Designing a helical binder for a Pseudomonas tetratricopeptide repeat protein

The chemical problem at this site is to cover a mostly helical surface where leucines and small alanines lie among arginines, glutamines and acidic residues. A binder must bury the greasy parts while leaving the polar groups with partners or access to water.

The target, a Pseudomonas tetratricopeptide repeat protein or one domain of it, has this sequence: SCAAGARAQLTFLRQAADLPDSAELKSRLAADAGDDEAAYQLAVQQLARQQYEAALDGLLKLFLRNRGYQDDLPRKTLVQVFDLLGNDHPLVTAYRRKLYQALY

The starting binder, a 91-residue miniprotein, has this sequence: MKKRSKRLSRSEKKKKKRSKKLKSFLGQLLQILIQIIIQAMKNSGGKLNEDAAKMLFKMAKLLRKPKKLEDIMESLLKMLEEFLELLEKAN

Modelled complex:
Amino acid sequence: SCAAGARAQLTFLRQAADLPDSAELKSRLAADAGDDEAAYQLAVQQLARQQYEAALDGLLKLFLRNRGYQDDLPRKTLVQVFDLLGNDHPLVTAYRRKLYQALY
Amino acid sequence: MKKRSKRLSRSEKKKKKRSKKLKSFLGQLLQILIQIIIQAMKNSGGKLNEDAAKMLFKMAKLLRKPKKLEDIMESLLKMLEEFLELLEKAN
């Protein structure tokens, strides 16, 4: 519903407030592409700014590189974004398929 | 040589960076609140129009006050939470 999507968006906004800014995180990733913490935190910053495609792409790449990062956090976050956007959203259709292919 | 007026200490640089980050967060929070108010008015068939108007009035009063950014942010978060609860209970 409208409220559930808004609460998920607020959650990402509150999380992003305590994280390094996007420029700092991008700099860390440029220096070390395997910096899983920076990759995840950048995705959160992107979600807070409603940059969903970039965030979904980064989360999927992190999932593929390190499935167990912080207790399956990349996959859990992908699902949260799918719930936020709704099943009919083209990004959900595309990235749910990509996630499913990565699992199998 | 006398210290240059534009040179910031480490503590001052940290405060300036925090203030810029807080302004950005505040802008994003306002955007979310306005979006959910507009969507609630569209979806409720008018049931929430009075509540939406009260919330907009509270926002206007809050933003006109000379207050610290942290206090404005906290007030907006409380307003957002209250409005979300109204949305959930209206259905």

All structures and binding outcomes here come from computer modelling, not from measurement. Every swap is in the binder, which meets the target through its first and third helices. Each mutant is built on, and compared with, the best design so far, called the parent.

Do L80V and A90N leave the binder holding the target better or worse than the parent?

Prediction: Better. On the third helix, the smaller Val80 rests against target Leu10 just as leucine does, while position 90 has no lasting contact either way. Binder Ile32 loses touch with target Leu13. These contacts do not explain the gain, and both swaps are kept.

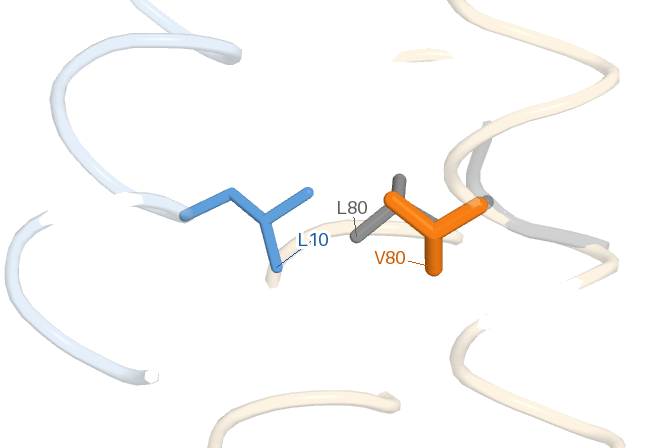
L80V beside target Leu10, with the old side chain gray, the new one orange and target residues blue. Each close-up shows one of several predicted models, with close polar atoms joined by dashes; only those that persist from model to model count as bonds in the text.

What is the consequence of L29V for target engagement?

Prediction: Probably weaker engagement. Leu29, on the first helix, lies against target Leu13, which valine only grazes. Binder Ile32 and Glu88 pick up contacts with target Leu13 and Ala3 respectively, but these apparently cannot make up for the shorter reach. Leu29 stays.

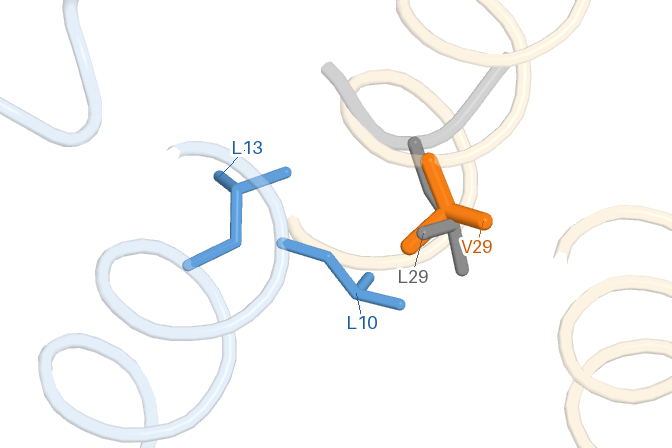
L29V with target Leu10 and Leu13.

What do K21M, E81N and E85D do to binding?

Prediction: They weaken it greatly. In the parent, Lys21 hydrogen-bonds to the backbone of target Leu19, Glu81 forms a salt bridge with target Arg7, and Glu85 brushes that arginine. Methionine cannot donate that hydrogen bond and asparagine lacks the charge, but the mutant has no reliable placement, so the cause is unresolved.

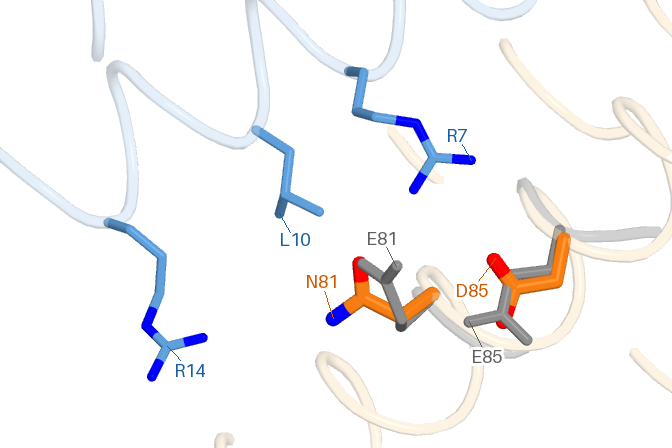
E81N and E85D near target Arg7, Leu10 and Arg14.

Do K17R, L29V and E85D weaken binding?

Prediction: Yes, they do. Position 17 makes no regular contact before or after, and Val29 again falls short of target Leu13. Asp85 gains a salt bridge with target Arg7, and the first helix adds contacts, including a hydrogen bond from Gln35 to target Gln50. L29V is the natural suspect, since it also loses alone.

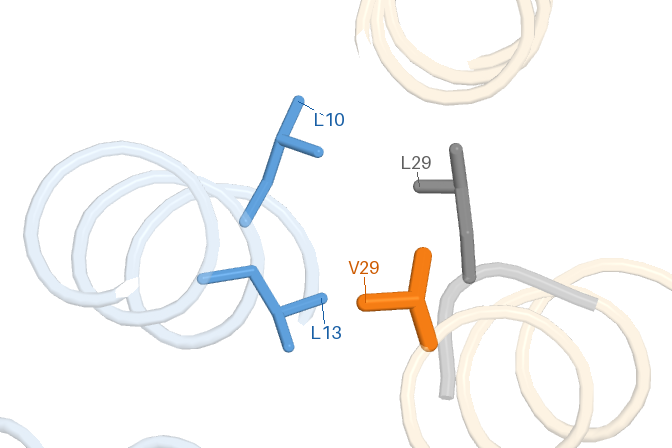
L29V in this triple mutant, with target Leu10 and Leu13.

Would K21M, L77I and L87Y compromise the binder's hold?

Prediction: Unlikely; the hold would probably tighten. Met21 trades lysine's hydrogen bond to target Leu19 for packing against target Ala17. Ile77 keeps leucine's contact with target Arg14 and adds Leu10, while Tyr87 settles on target Ala3, which leucine scarcely reaches.

Elsewhere, binder Phe25 spreads onto target Ala16 and Ala48, and Gln28 hydrogen-bonds to target Gln9, although Glu81 loses its bridge to target Arg7. Broader nonpolar coverage plausibly explains the gain. All three swaps enter the parent, with the credit shared.

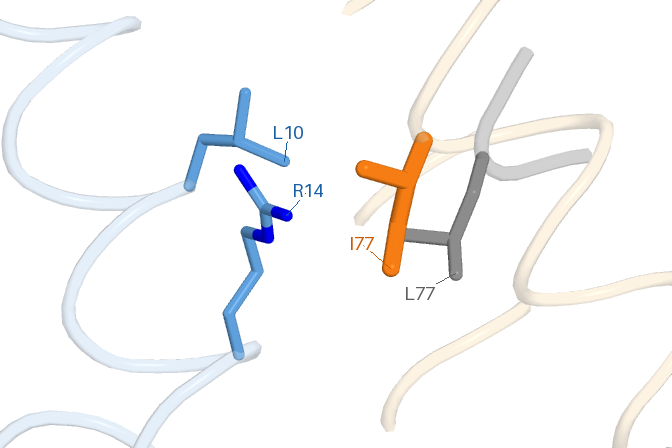
L77I with target Leu10 and Arg14.

Is binding better or worse with L29E and L84F?

Prediction: Far worse, with no dependable docked arrangement. Glu29 replaces the leucine covering target Leu13 with a charge that is costly to bury. Phe84 puts a rigid ring where leucine fits among target Ala3, Ala6 and Arg7. Either could be responsible.

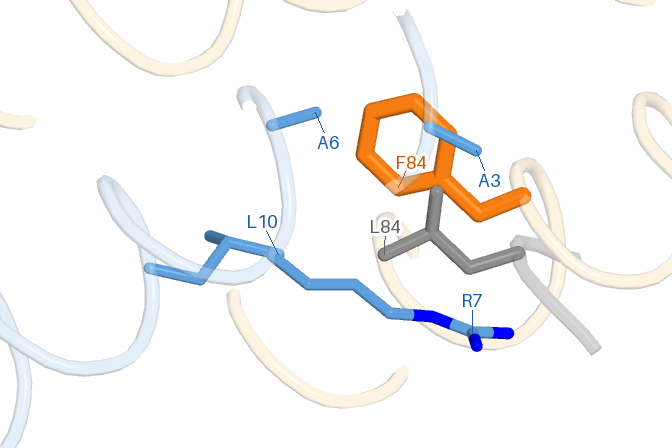
L84F with target Ala3, Ala6, Arg7 and Leu10.

How do R18G, I36V and L84M affect engagement?

Prediction: Probably much weaker engagement, and the binder's position becomes uncertain. Glycine removes Arg18's hydrogen bond to the backbone of target Ala17 and tends to loosen helices. Valine shortens the side chain lying on target Ala6, and methionine replaces Leu84's branched shape with a flexible one. Their effects cannot be separated.

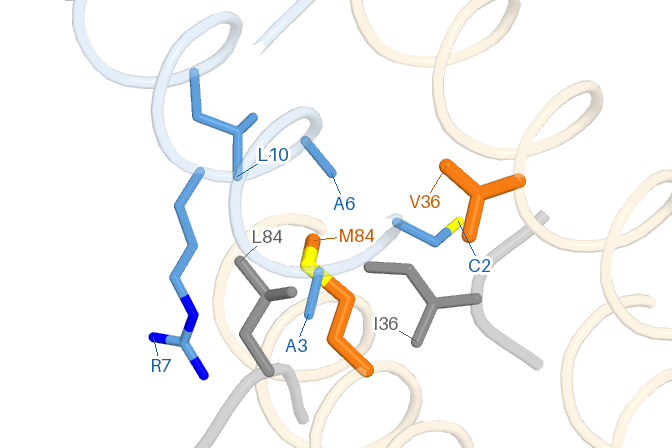
L84M and I36V near target Cys2, Ala3, Ala6 and Arg7.

What does E88Y do to binding?

Prediction: It weakens binding sharply. Glu88, on the third helix, both touches target Ala3 and forms a salt bridge with target Arg7. Tyrosine keeps only the first contact. Binder Tyr87 also comes off target Ala3, and Gln39 off target Cys2. The lost charge pair probably matters, and the ring may disturb nearby packing.

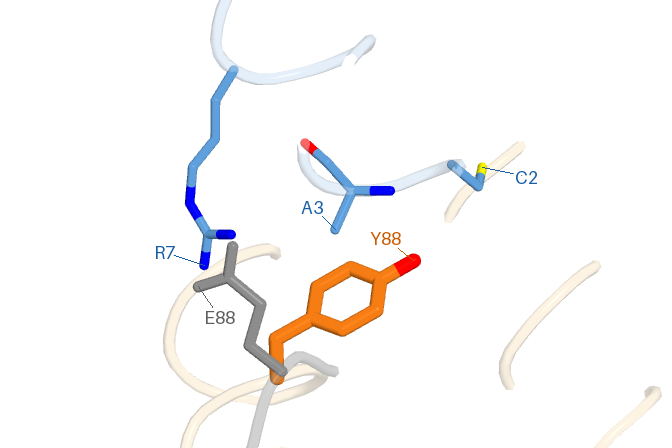
E88Y with target Cys2, Ala3 and Arg7.

Does E81A weaken binding?

Prediction: No, it strengthens it. In this parent, Glu81 lies against target Leu10 and forms a salt bridge with target Arg14. Alanine hardly reaches either, but binder Val80 regains contact with that leucine. Perhaps a carboxylate beside a greasy patch costs more than its salt bridge repays. The earlier mutant carrying a neutral Asn81 does not settle this, since it has two other swaps. Ala81 is carried forward.

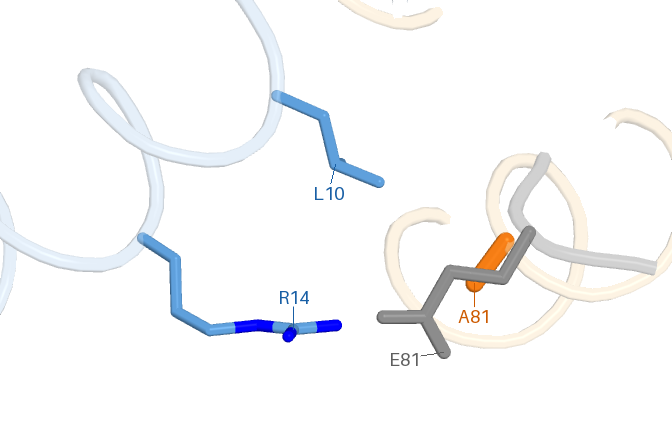
E81A with target Leu10 and Arg14.

Is R18L likely to compromise the hold?

Prediction: Yes, severely, and no convincing complex emerges. Arg18, on the first helix, hydrogen-bonds to the backbone of target Ala17, which leucine's side chain cannot do. Leucine suits helices well, so the loss of this polar anchor is a likelier explanation than a loosened helix.

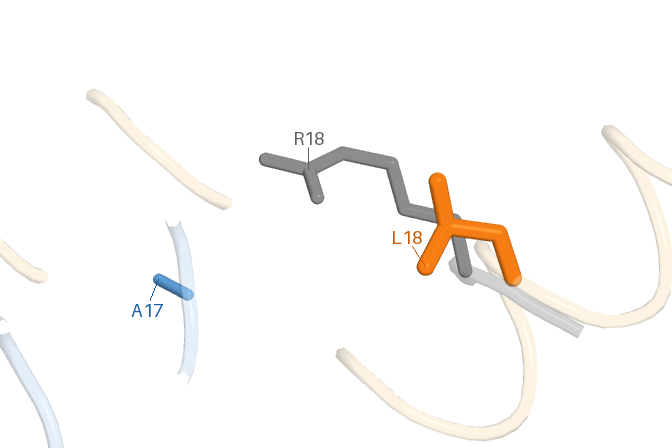
R18L overlaid on the parent's pose, beside target Ala17.

Do R18M, Q28N and I77D make for better or worse binding?

Prediction: Much worse, with the placement left unresolved. Methionine also lacks Arg18's hydrogen-bond donors. Gln28 bonds to target Gln9, Gln50 and the backbone of Ala48 while resting on Leu13, a network that the shorter asparagine may not span. Asp77 brings a charge to where isoleucine covers target Leu10 and Arg14. Any of these could contribute.

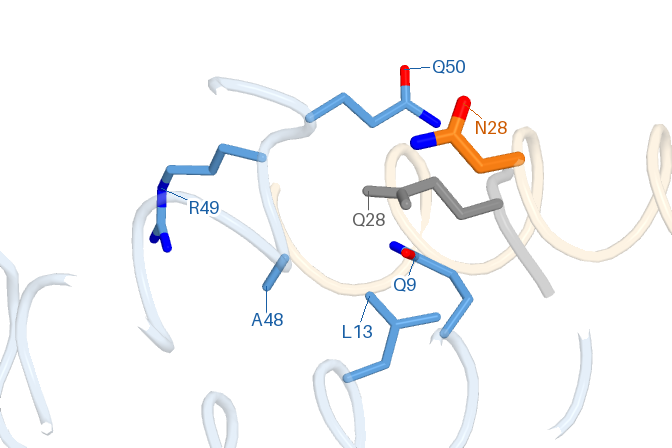
Q28N overlaid on the parent's pose, with target Gln9, Leu13, Ala48 and Gln50.

What follows for engagement from I32S and E85D?

Prediction: Probably far weaker engagement, without a trustworthy pose. Ile32 fills the space against target Ala6 and Gln9, which a small, polar serine would leave partly empty. Glu85 only skims target Arg7. That points toward I32S, although E85D appears only in losing mutants and cannot be cleared.

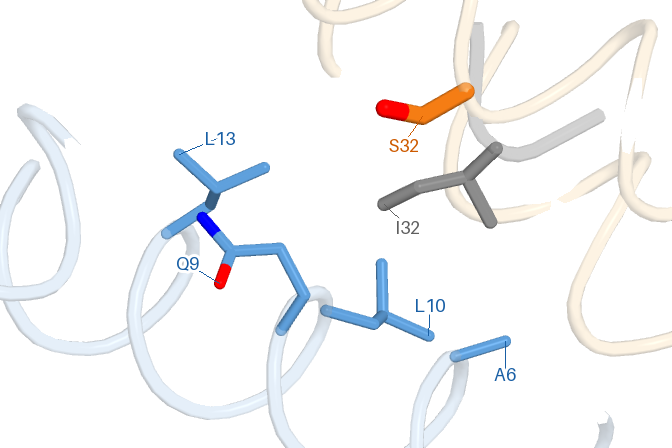
I32S overlaid on the parent's pose, with target Ala6, Gln9, Leu10 and Leu13.

What do R4N and Q28S do to binding?

Prediction: They weaken it considerably. Position 4 has no persistent target contact as either residue. Ser28 still touches target Leu13 but loses glutamine's hydrogen bonds to target Gln9, Gln50 and Ala48. The likely explanation is that serine is too short to link these partners.

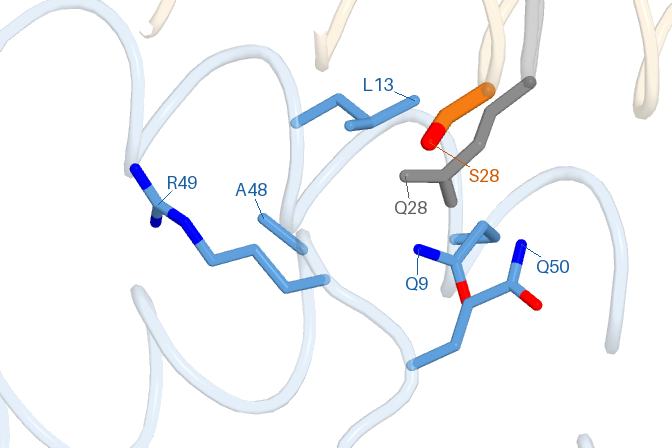
Q28S with target Gln9, Leu13, Ala48 and Gln50.

Do I36F, M73L and L84Y weaken binding?

Prediction: Yes, drastically, and the binder finds no clear seat. Ile36 and Leu84 both meet target Ala6, with Leu84 also touching target Ala3 and Arg7, so two aromatic rings may crowd this end of the helix. Met73 only grazes target Leu13 and Ala17, and the effect of leucine there is unknown.

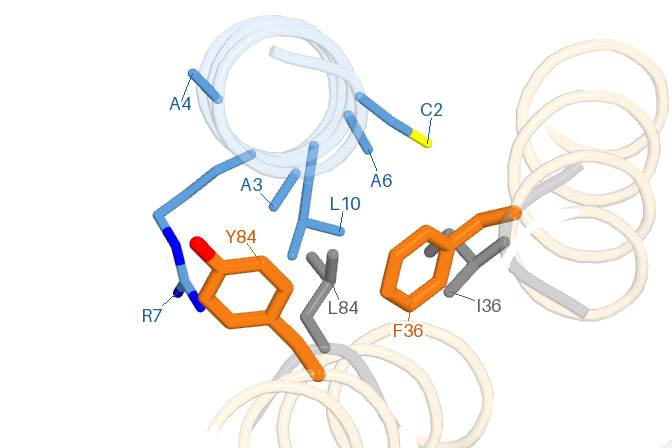
L84Y and I36F overlaid on the parent's pose, near target Cys2, Ala3, Ala6 and Arg7.

Would F25V and I77L compromise the hold?

Prediction: Yes, probably badly, with no well-defined complex. Phe25 covers target Leu13, Ala16, Ala17 and Ala48, and valine may be too small for this patch. I77L restores the starting leucine where isoleucine contacts target Leu10 and Arg14, undoing part of an earlier gain. Neither swap is tested alone.

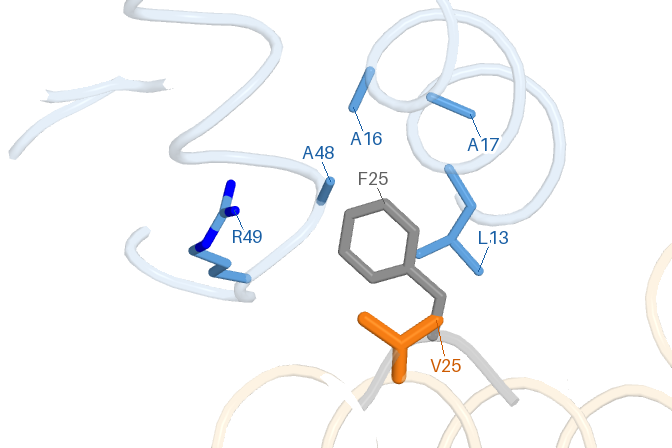
F25V with target Leu13, Ala16, Ala17 and Ala48.

Do L84I and E85K leave binding better or worse?

Prediction: Far worse. Ile84 retains leucine's contacts with target Ala6 and Arg7 but misses Ala3. Lys85 loses glutamate's faint contact with target Arg7 and brings a like charge to its neighborhood. Altered branching, repulsion or both may be at work.

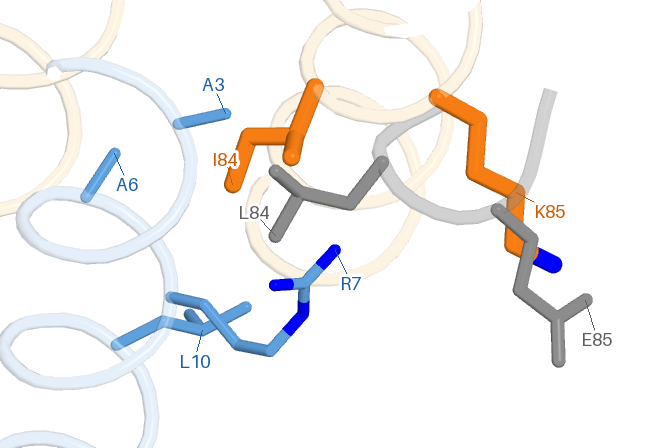
L84I and E85K near target Ala3, Ala6 and Arg7.

What is the consequence of K17R and F25I for engagement?

Prediction: Probably stronger engagement. Binder Arg17 keeps lysine's salt bridge with target Asp21 and adds packing against Asp21 and Ala23. Ile25 gives up phenylalanine's contact with target Ala48 but still covers Leu13, Ala16 and Ala17, so a ring appears unnecessary. Binder Met21 also gains contact with target Asp21. Closer contact with this loop may explain the gain, and both swaps are kept together.

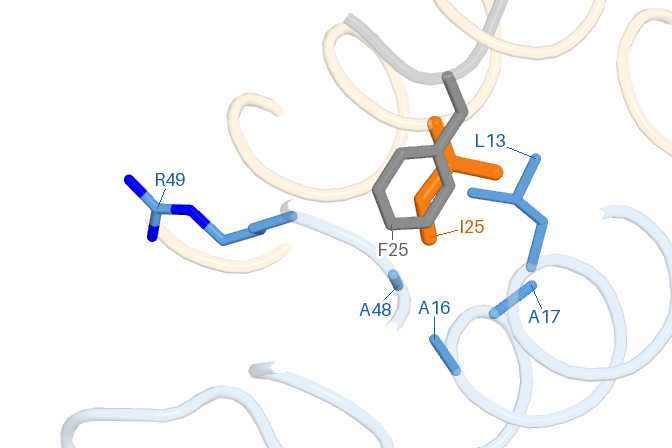
F25I with target Leu13, Ala16, Ala17 and Ala48.

What do K14E, Q28D and I77A do to binding?

Prediction: They weaken it greatly, leaving no credible pose. Binder Lys14 forms a salt bridge with target Glu24, which glutamate would repel. Asp28 is shorter than glutamine and lacks its hydrogen-bond donor, while Ala77 removes most of the side chain lying on target Arg14. All three are plausible causes.

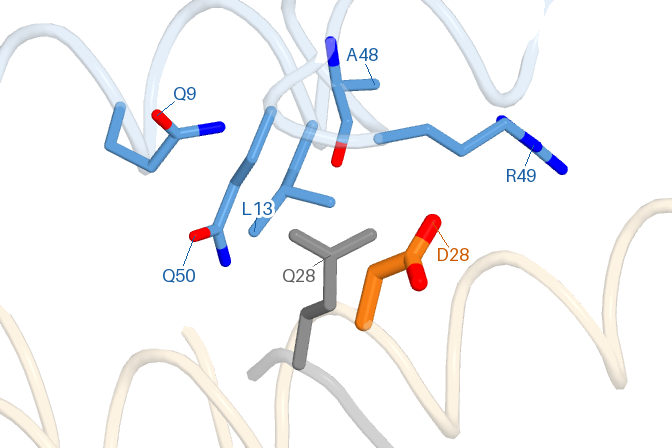
Q28D with target Gln9, Leu13, Ala48 and Gln50.

The best design overall carries K17R, K21M, F25I, L77I, L80V, E81A, L87Y and A90N. It is predicted to bind far better than the start, with a confidently modelled interface.

Its sequence is: MKKRSKRLSRSEKKKKRRSKMLKSILGQLLQILIQIIIQAMKNSGGKLNEDAAKMLFKMAKLLRKPKKLEDIMESLIKMVAEFLELYEKNN

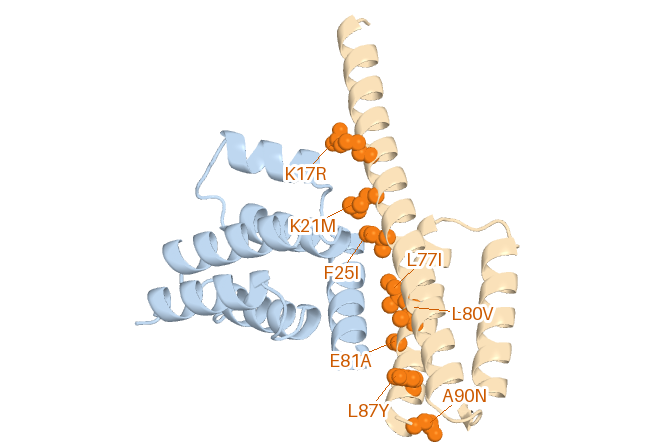
The final complex, with the target pale blue, the binder pale orange and side chains that differ from the start as orange spheres.

What does this target want from a binder? The predictions favor a nonpolar center of medium-sized side chains. On the first helix, Ile25 and Leu29 cover target Leu13, with Ile32 against target Gln9. On the third, Ile77 meets target Arg14, Val80 meets target Leu10, and Leu84 and Tyr87 cover the region around target Ala3.

Around this center, they favor long polar side chains: Arg18 for the backbone of target Ala17, Gln28 for target Gln9, Gln50 and Ala48, and Glu88 for target Arg7. Positive charges at binder positions 14 and 17 complement target Glu24 and Asp21. Yet a salt bridge is not always a gain, as alanine is preferred to glutamate at position 81.

The clearest things to avoid, each isolated by a single swap, are shortening Leu29, making position 18 nonpolar and replacing Glu88 with tyrosine. Combined swaps also argue, less directly, against shortening Gln28, putting small residues at 32 or 77, and reshaping Leu84.